The target is the putative pre-16S rRNA nuclease of Burkholderia mallei: MSAALSRDATLLAFDYGEKRIGVAVGNLLTRTARALVIVRNLNREHRFKAVGELIAEWKPDALVVGLPLHPDGAPHEMTQRAMRFGNQLNGRFNLPVSWVDERYSSVEARAGLRARGDAADRVDAEAARVILQQYLDGLPDHHEFN

The starting antibody Fv, with each chain numbered sequentially and prefixed H: or L: (target residues have no prefix), is: VH: QVQLQESGPGLVKPSETLSLTCTVSGFSISGYLWHWVRQAPGKGLEWLGVILVNGSPYYNTPFTSRLTISVDTSKNQFSLKLSSVTAADTAVYYCARGEAAYFDHWGQGTLVTVSS VL: EIVLTQSPDFQSVTPKEKVTITCRASQSVDTLLHWYQQKPDQSPKLLIKHAKKLESGIPSRFSGSGSGTDFTLTINSLEAEDAATYYCQQTDEFPLTFGQGTKLEIK

Predicted starting complex, target first:
Amino acid sequence: MSAALSRDATLLAFDYGEKRIGVAVGNLLTRTARALVIVRNLNREHRFKAVGELIAEWKPDALVVGLPLHPDGAPHEMTQRAMRFGNQLNGRFNLPVSWVDERYSSVEARAGLRARGDAADRVDAEAARVILQQYLDGLPDHHEFN
Amino acid sequence: QVQLQESGPGLVKPSETLSLTCTVSGFSISGYLWHWVRQAPGKGLEWLGVILVNGSPYYNTPFTSRLTISVDTSKNQFSLKLSSVTAADTAVYYCARGEAAYFDHWGQGTLVTVSS
Amino acid sequence: EIVLTQSPDFQSVTPKEKVTITCRASQSVDTLLHWYQQKPDQSPKLLIKHAKKLESGIPSRFSGSGSGTDFTLTINSLEAEDAATYYCQQTDEFPLTFGQGTKLEIK
């Protein structure tokens, strides 16, 4: 936040859902994301304890949160909940948070998993990977980022 | 350095449309949340709405029928239109960047007076 | 809609004194409460984010505390340049809302 991100900065990305939170990891050097894990969204203390453990393990420099929207782009109830989650991540862990439009990332995740034959429970973590990859693909050249 | 600059007419007639543009320099507009806030003379701050990352707006409830907020990423600008204005819409209008929704950068503000 | 009520509305203060401004939310906003300073004819400036985190470049005499519904902004040794109007803001839910403001003037 106060320091510039290094060219090899680590990122965690989140697909916030009512019951489960998909998590992905990536970095600025490779600009590649991978699915990591699912966190159960039982209550506020449980989800932030679990996320805090991931942040302690991976020591990300920045966070990315998917923003769920209606297909026409209009916000809905989960939009506000995802935004609240990201704002709480920023406040609780003192890490910058960027947002990604989820509308197309869920479709891409399901299509990719069908092509690979992956189990359905990996769909949420794969959606987080697509979110992070979309973020990484949208970044300018590395030196311009700094 | 990030800089925001509001521009547009400072005088608008009642019943017409107030139109403002916020030009962002030193930073890409994509991937962030951008807000409009206003302040009537001698009064407090009033949040008008935001552009979400996909370009869709979310408006404060009293303004949903009159307010249009839009973005032009190719010009690194976002805009406000407020229709059917009255004297009650006289205010300084600010654009602002939301870092995780708190506003870490503000424009300098532009006064818009609604008068015959 | 979350209403933020600041206290006091106005305070005449003496330099070097400790000043305390409160903000009460109509429902819990966790730590998603921020403080802004606005000097006459200027844009607001972020002072404190997430209840207690000092924004870069803000003097250490400013501090914030609280969570849930009750929040406090403190200026530990007031300076003449701190004469301004102070606003709290919540970002827990839309619509985003501000407190009505607290105006500090120098005696």
């Amino acid at each position: 936040m106060s320091a510039a991100l290094s060219r090899d900065a680590t990122l965690l990305a989140f697909d916030y859902g009512e019951k489960r939170i998909g998590v992905a990891v990536g970095n600025l050097l490779t600009r590649t994301a991978r699915a990591l894990v699912i966190v159960r969204n039982l209550n506020r203390e449980h989800r932030f304890k679990a996320v805090g453990e991931l942040i302690a393990e991976w020591k990300p420099d920045a966070l990315v949160v998917g923003l769920p929207l209606h297909p026409d782009g209009a916000p809905h109830e989960m939009t506000q909940r995802a935004m609240r989650f990201g704002n709480q991540l920023n406040g609780r862990f003192n890490l910058p948070v960027s947002w990604v439009d989820e509308r197309y990332s869920s479709v891409e995740a399901r299509a990719g998993l069908r092509a690979r034959g992956d189990a359905a429970d990996r769909v949420d973590a794969e959606a987080a990977r697509v979110i992070l990859q979309q973020y990484l693909d949208g970044l300018p050249d590395h030196h311009e980022f700094n | 350095q990030v800089q925001l600059q509001e521009s547009g007419p400072g005088l608008v007639k009642p019943s017409e449309t107030l139109s403002l543009t916020c030009t962002v320099s030193g930073f890409s507009i994509s991937g962030y949340l951008w807000h409009w806030v206003r302040q009537a003379p001698g009064k407090g701050l009033e949040w008008l709405g935001v552009i979400l990352v996909n370009g869709s707006p979310y408006y404060n409830t009293p303004f949903t029928s009159r307010l249009t907020i839009s973005v032009d990423t190719s010009k690194n600008q976002f805009s406000l239109k407020l229709s059917s204005v009255t004297a009650a819409d006289t205010a300084v209008y600010y654009c602002a960047r939301g870092e995780a929704a708190y506003f870490d950068h503000w424009g300098q503000g532009t006064l818009v007076t609604v008068s015959s | 809609e979350i209403v933020l009520t600041q206290s006091p509305d106005f305070q005449s203060v003496t330099p070097k004194e400790k000043v305390t401004i409160t903000c009460r939310a109509s429902q819990s906003v966790d730590t998603l409460l921020h403080w802004y300073q606005q000097k006459p004819d200027q844009s607001p400036k972020l002072l404190i984010k997430h209840a207690k985190k000092l924004e870069s470049g803000i003097p250490s005499r400013f501090s914030g505390s609280g969570s849930g519904t009750d929040f406090t902004l403190t200026i530990n040794s007031l300076e003449a340049e701190d004469a301004a109007t102070y606003y709290c803001q919540q970002t827990d839910e839309f619509p985003l809302t501000f407190g009505q403001g607290t105006k500090l003037e120098i005696k």

All structures and binding outcomes here come from computed models of the complex, and none has been measured.

Does H:V53I, which enlarges a CDR-H2 valine resting on W99, make the antibody bind less well than the starting template? Yes, less well, by prediction. The isoleucine reaches L67, V100 and D101 as well as W99, but H:N54 loses D101 and H:Y58 loses P75. The extra bulk may unsettle the rest of the loop.

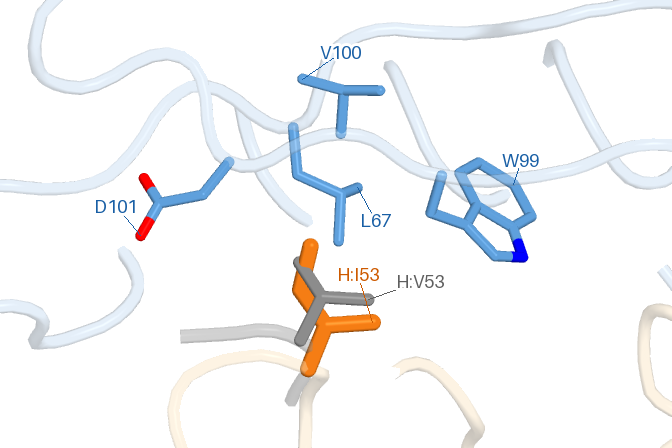
H:V53I is shown with the old side chain in gray, the new one in orange, and target residues L67, W99, V100 and D101 in blue. Throughout, dashed lines are the polar contacts of just the one model drawn; the text follows the consensus of the predictions, so the two can differ.

Could L:L32N, at a CDR-L1 leucine lying against N87 and Q88, boost affinity? No, it is expected to reduce binding. The asparagine hydrogen-bonds to the N87 backbone but gives up Q88, as does L:D30. Leucine probably covers this stretch of helix better.

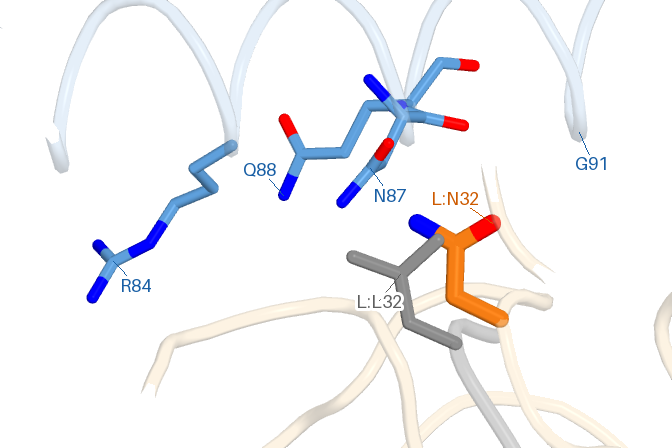
L:L32N is shown with R84, N87, Q88 and G91.

L:D30 forms salt bridges with R44 and R92 and a hydrogen bond with Q88. Does binding get worse or better with L:D30Y? Far worse, the prediction says. No reliable pose emerges, so the new contacts are unknown, but removing a negative charge from between two arginines is a plausible cause.

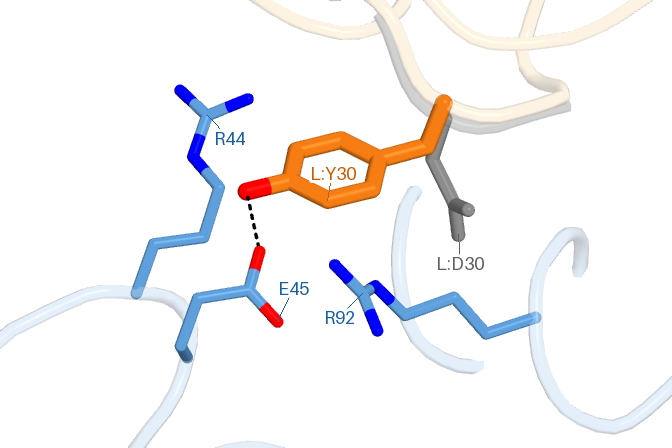
L:D30Y is shown with R44, E45 and R92, the old binder superimposed on the new pose.

L:T31 has no stable target contact, while L:L32 meets N87 and Q88. Is L:T31D+L:L32I predicted to improve on the template? No, it is a large step backward. The aspartate finds no steady partner, the isoleucine keeps only N87, and L:D30 again loses Q88. This echoes L:L32N, although either mutation could account for the larger drop.

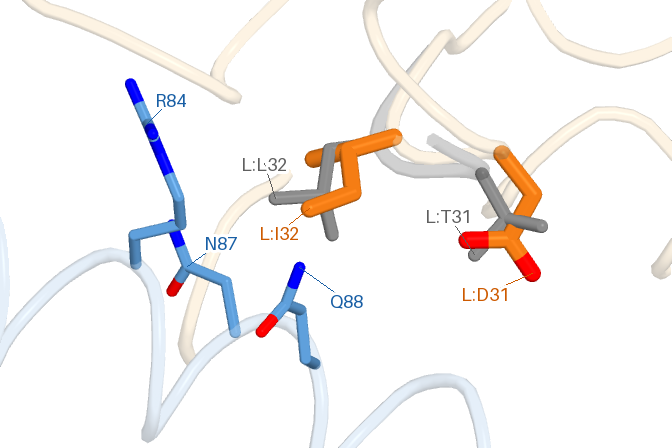
L:T31D+L:L32I is shown with R84, N87 and Q88.

Is H:S56G, which removes a serine hydrogen-bonded to the G73 backbone, an upgrade? No, it is a sideways move in predicted binding, and the template stays. The pose shifts, and glycine bonds to G73 through its own backbone, which may make the side chain dispensable.

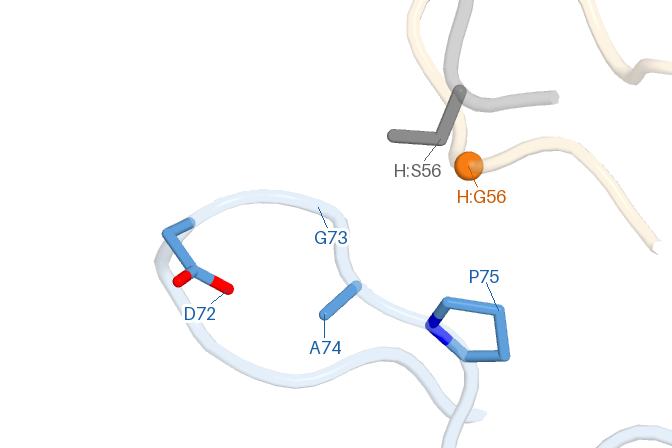
H:S56G is shown with D72, G73, A74 and P75.

In CDR-L2, L:H50 hydrogen-bonds to N90 and sits against G91. Does the L:H50Y variant bind less well than the template? Yes, modelled binding weakens. Tyrosine keeps both contacts and adds bonds to the N87 and G91 backbones, but CDR-H2 loses contacts with L69, G73 and P75. Fitting the larger ring may come at the heavy chain's expense.

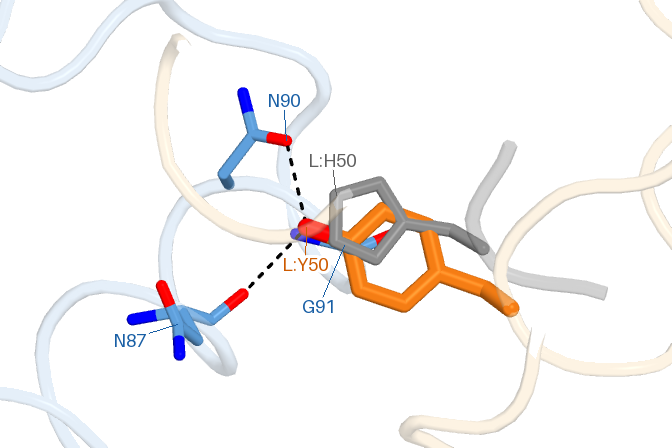
L:H50Y is shown with N87, N90 and G91.

L:D30 pairs with R44 and R92, while L:F94 in CDR-L3 rests on M83 and bonds to Q80 through its backbone. Could L:D30E+L:F94V boost affinity? No, binding is expected to stay level, and neither mutation is kept. The pose shifts, yet glutamate retains both salt bridges and valine retains Q80 and M83. Charge seems to matter more than length at L:30, and the ring at L:94 appears optional.

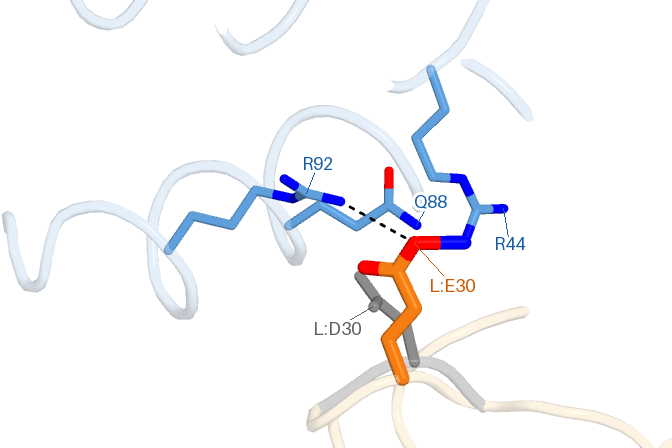
L:D30E is shown with R44, Q88 and R92.

H:N54 touches L69 and D101 and hydrogen-bonds to the G73 backbone. Does binding get worse or better with H:N54G? Better, according to the model, and this variant becomes the template. Glycine only grazes D101 and R103, and H:L52 leaves P75, so the contacts do not explain the gain. Perhaps glycine lets CDR-H2 turn with less strain.

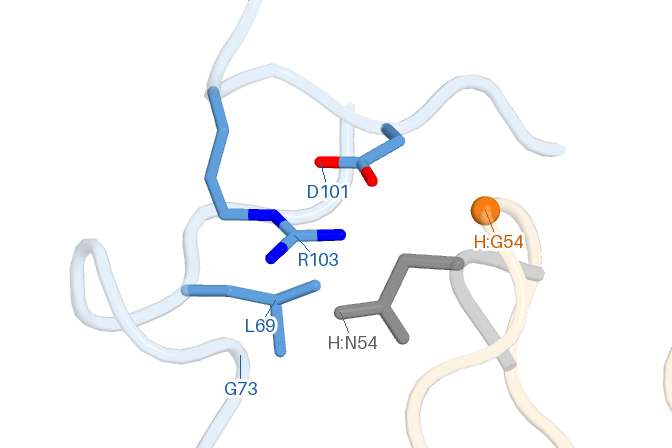
H:N54G is shown with L69, G73, D101 and R103.

H:A101 in CDR-H3 just brushes N87, and L:F94 holds Q80 and M83. Is H:A101G+L:F94L predicted to improve on the template? Yes, it is an improvement, and both mutations carry forward. The glycine backbone bonds to N87, leucine preserves the phenylalanine's contacts, and H:S56 gains a bond to the P71 backbone. Dropping a methyl group may let CDR-H3 approach the helix, though this round cannot divide the credit.

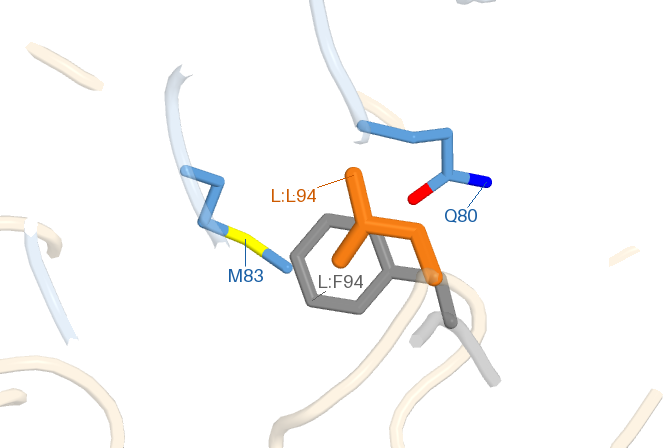
L:F94L is shown with Q80 and M83.

H:S56 now bonds to the backbones of H70 and P71, while H:G98 has no lasting contact. Is H:S56A+H:G98E an upgrade? No, it is a predicted downgrade. Alanine loses those bonds and only skims L69 and R103, while glutamate hardly reaches M83 and N87. The salt bridge from L:E93 to R84 also goes. The missing hydroxyl, an unpaired charge, or both could be responsible.

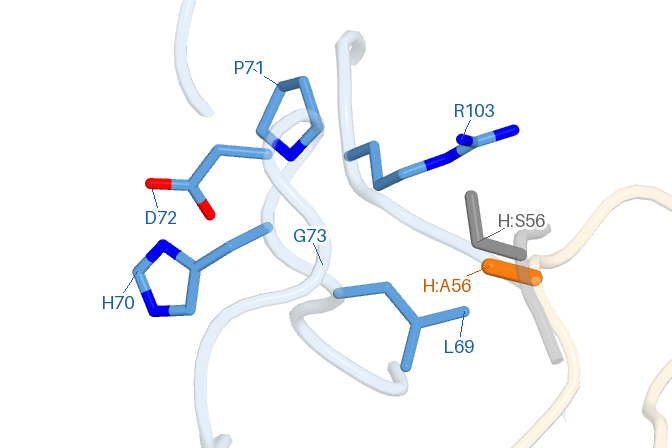
H:S56A is shown with the L69 to G73 stretch and R103.

Does H:Y102Q, which replaces a CDR-H3 tyrosine hydrogen-bonded to N90, make the antibody bind less well? Yes, far less well in the model. Glutamine scarcely meets N90, the pose shifts, and H:L52 comes away from W99, V100 and D101. The rigid ring probably both positions the hydrogen bond and braces the loop.

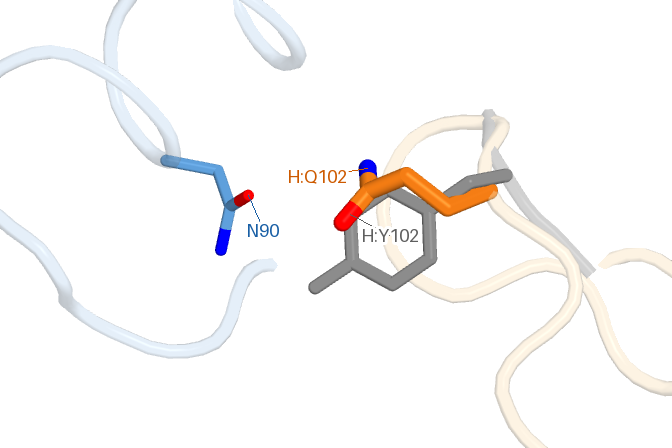
H:Y102Q is shown with N90.

In the template, H:L52 nestles against L67, W99, V100 and D101, and H:G55 lightly touches D101 and R103. Could H:L52F+H:G55I boost affinity? No, it is expected to reduce binding sharply. The pose is too uncertain to read contacts from. Added bulk may crowd CDR-H2 against the target's strands, but neither mutation is tested alone.

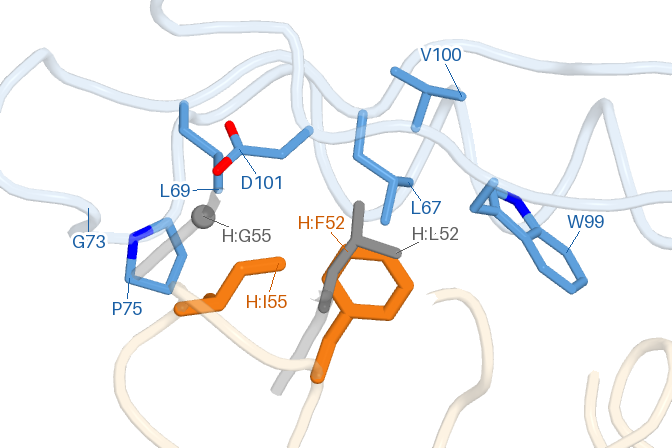
H:L52F+H:G55I is shown with L67, L69, G73, P75, W99, V100 and D101.

H:P57 grazes G73, and H:G98 has no steady partner. Does binding get worse or better with H:P57T+H:G98E? Worse, by prediction. The pose moves, leaving threonine in faint contact with P75 and glutamate with N87, and the backbone bond between H:G31 and W99 breaks. Two losses involving H:G98E cast suspicion on it without isolating it.

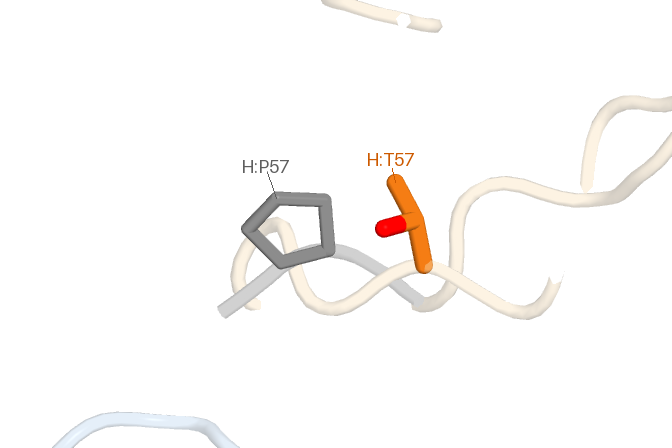
H:P57T is shown with no target residue near enough to draw.

Is H:Y58F, which takes the hydroxyl off a ring lying on P75, predicted to be an improvement? No, it is roughly equal, so tyrosine stays. Phenylalanine settles on H76, and CDR-H1 gains contacts with M1 as CDR-H2 loses others. The hydroxyl seems to contribute little.

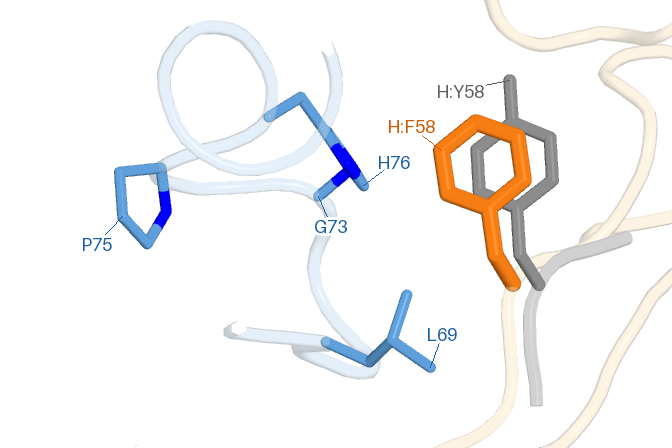
H:Y58F is shown with L69, G73, P75 and H76.

H:S56 holds the H70 and P71 backbones, while H:R97 only brushes S2. Is H:S56Y+H:R97T an upgrade? No, computed binding moves sideways, and the pair is not kept. In a shifted pose, tyrosine lies against L69, P75 and R103 and bonds to the G73 and A74 backbones, while threonine makes no stable contact. H:G31 and H:L52 both lose W99, which may offset those gains.

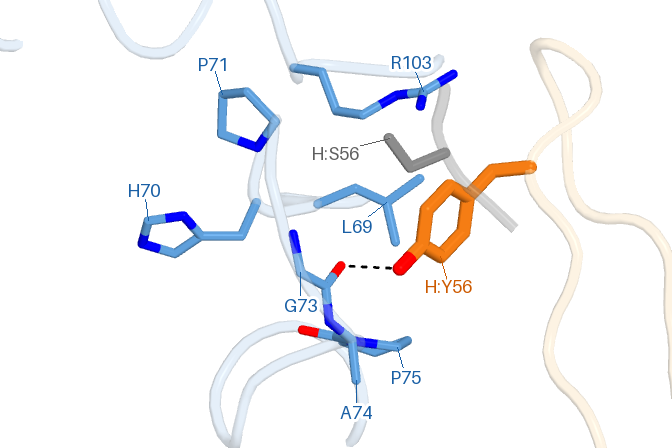
H:S56Y is shown with L69, H70, P71, G73, A74, P75 and R103.

H:E99 makes only glancing contact with N90, P96 and V97, as does L:L96 with M83. Does the H:E99D+L:L96Y variant bind less well than the template? No, it is predicted to bind better, and both mutations are kept. The pose shifts, the aspartate's backbone bonds to W99, and tyrosine hydrogen-bonds to N87. H:L52 moves onto M83 while H:V53 takes up W99 and D101. Trading marginal contacts for hydrogen bonds probably helps, though each mutation's share is unknown.

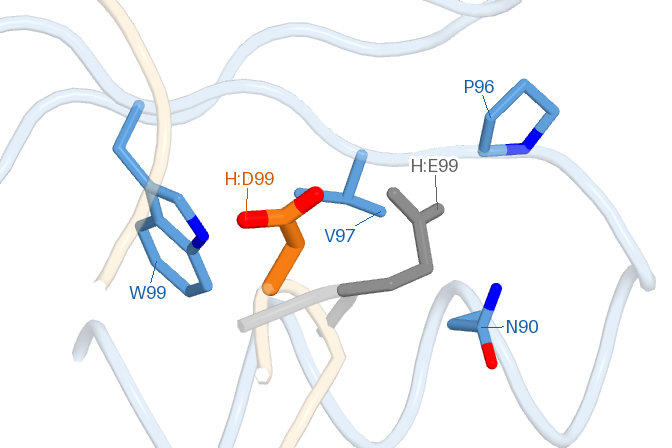
H:E99D is shown with N90, P96, V97 and W99.

The best design carries H:N54G+H:E99D+H:A101G+L:F94L+L:L96Y. Its interface is modelled with confidence, and it is predicted to bind far better than the starting antibody.

Its sequence is: VH: QVQLQESGPGLVKPSETLSLTCTVSGFSISGYLWHWVRQAPGKGLEWLGVILVGGSPYYNTPFTSRLTISVDTSKNQFSLKLSSVTAADTAVYYCARGDAGYFDHWGQGTLVTVSS VL: EIVLTQSPDFQSVTPKEKVTITCRASQSVDTLLHWYQQKPDQSPKLLIKHAKKLESGIPSRFSGSGSGTDFTLTINSLEAEDAATYYCQQTDELPYTFGQGTKLEIK

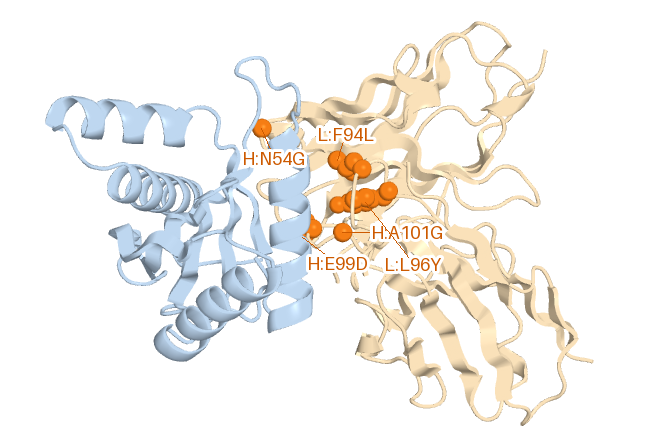
The final complex is shown with the target in pale blue, the binder in pale orange, and side chains that differ from the start as orange spheres.

Against this target, the predictions favor acidic light-chain residues facing the arginines: L:D30 for R44 and R92, and L:D92 and L:E93 for R84. Along the helix from Q80 to R92, they favor leucine at L:32, a hydrophobic side chain at L:94 over M83, and hydrogen bonds from L:Y96 to N87 and from L:H50 and H:Y102 to N90. On the heavy chain, modest aliphatic side chains suit the surface, with H:L33 and H:V53 on W99 and H:L52 on M83, joined by a backbone bond from H:D99 to W99. Glycine is favored at H:54 and, alongside L:F94L, at H:101, while H:56 and H:58 tolerate some variation.

The predictions argue against removing the charge at L:30 or the ring at H:102, swapping L:L32 for asparagine, and enlarging H:V53 or L:H50. Tested only in pairs, glutamate at H:98, bulk at H:52 and H:55, and L:T31D+L:L32I also look unfavorable. Extra contacts at a mutated residue are a poor guide alone, since they often come with losses elsewhere in the interface.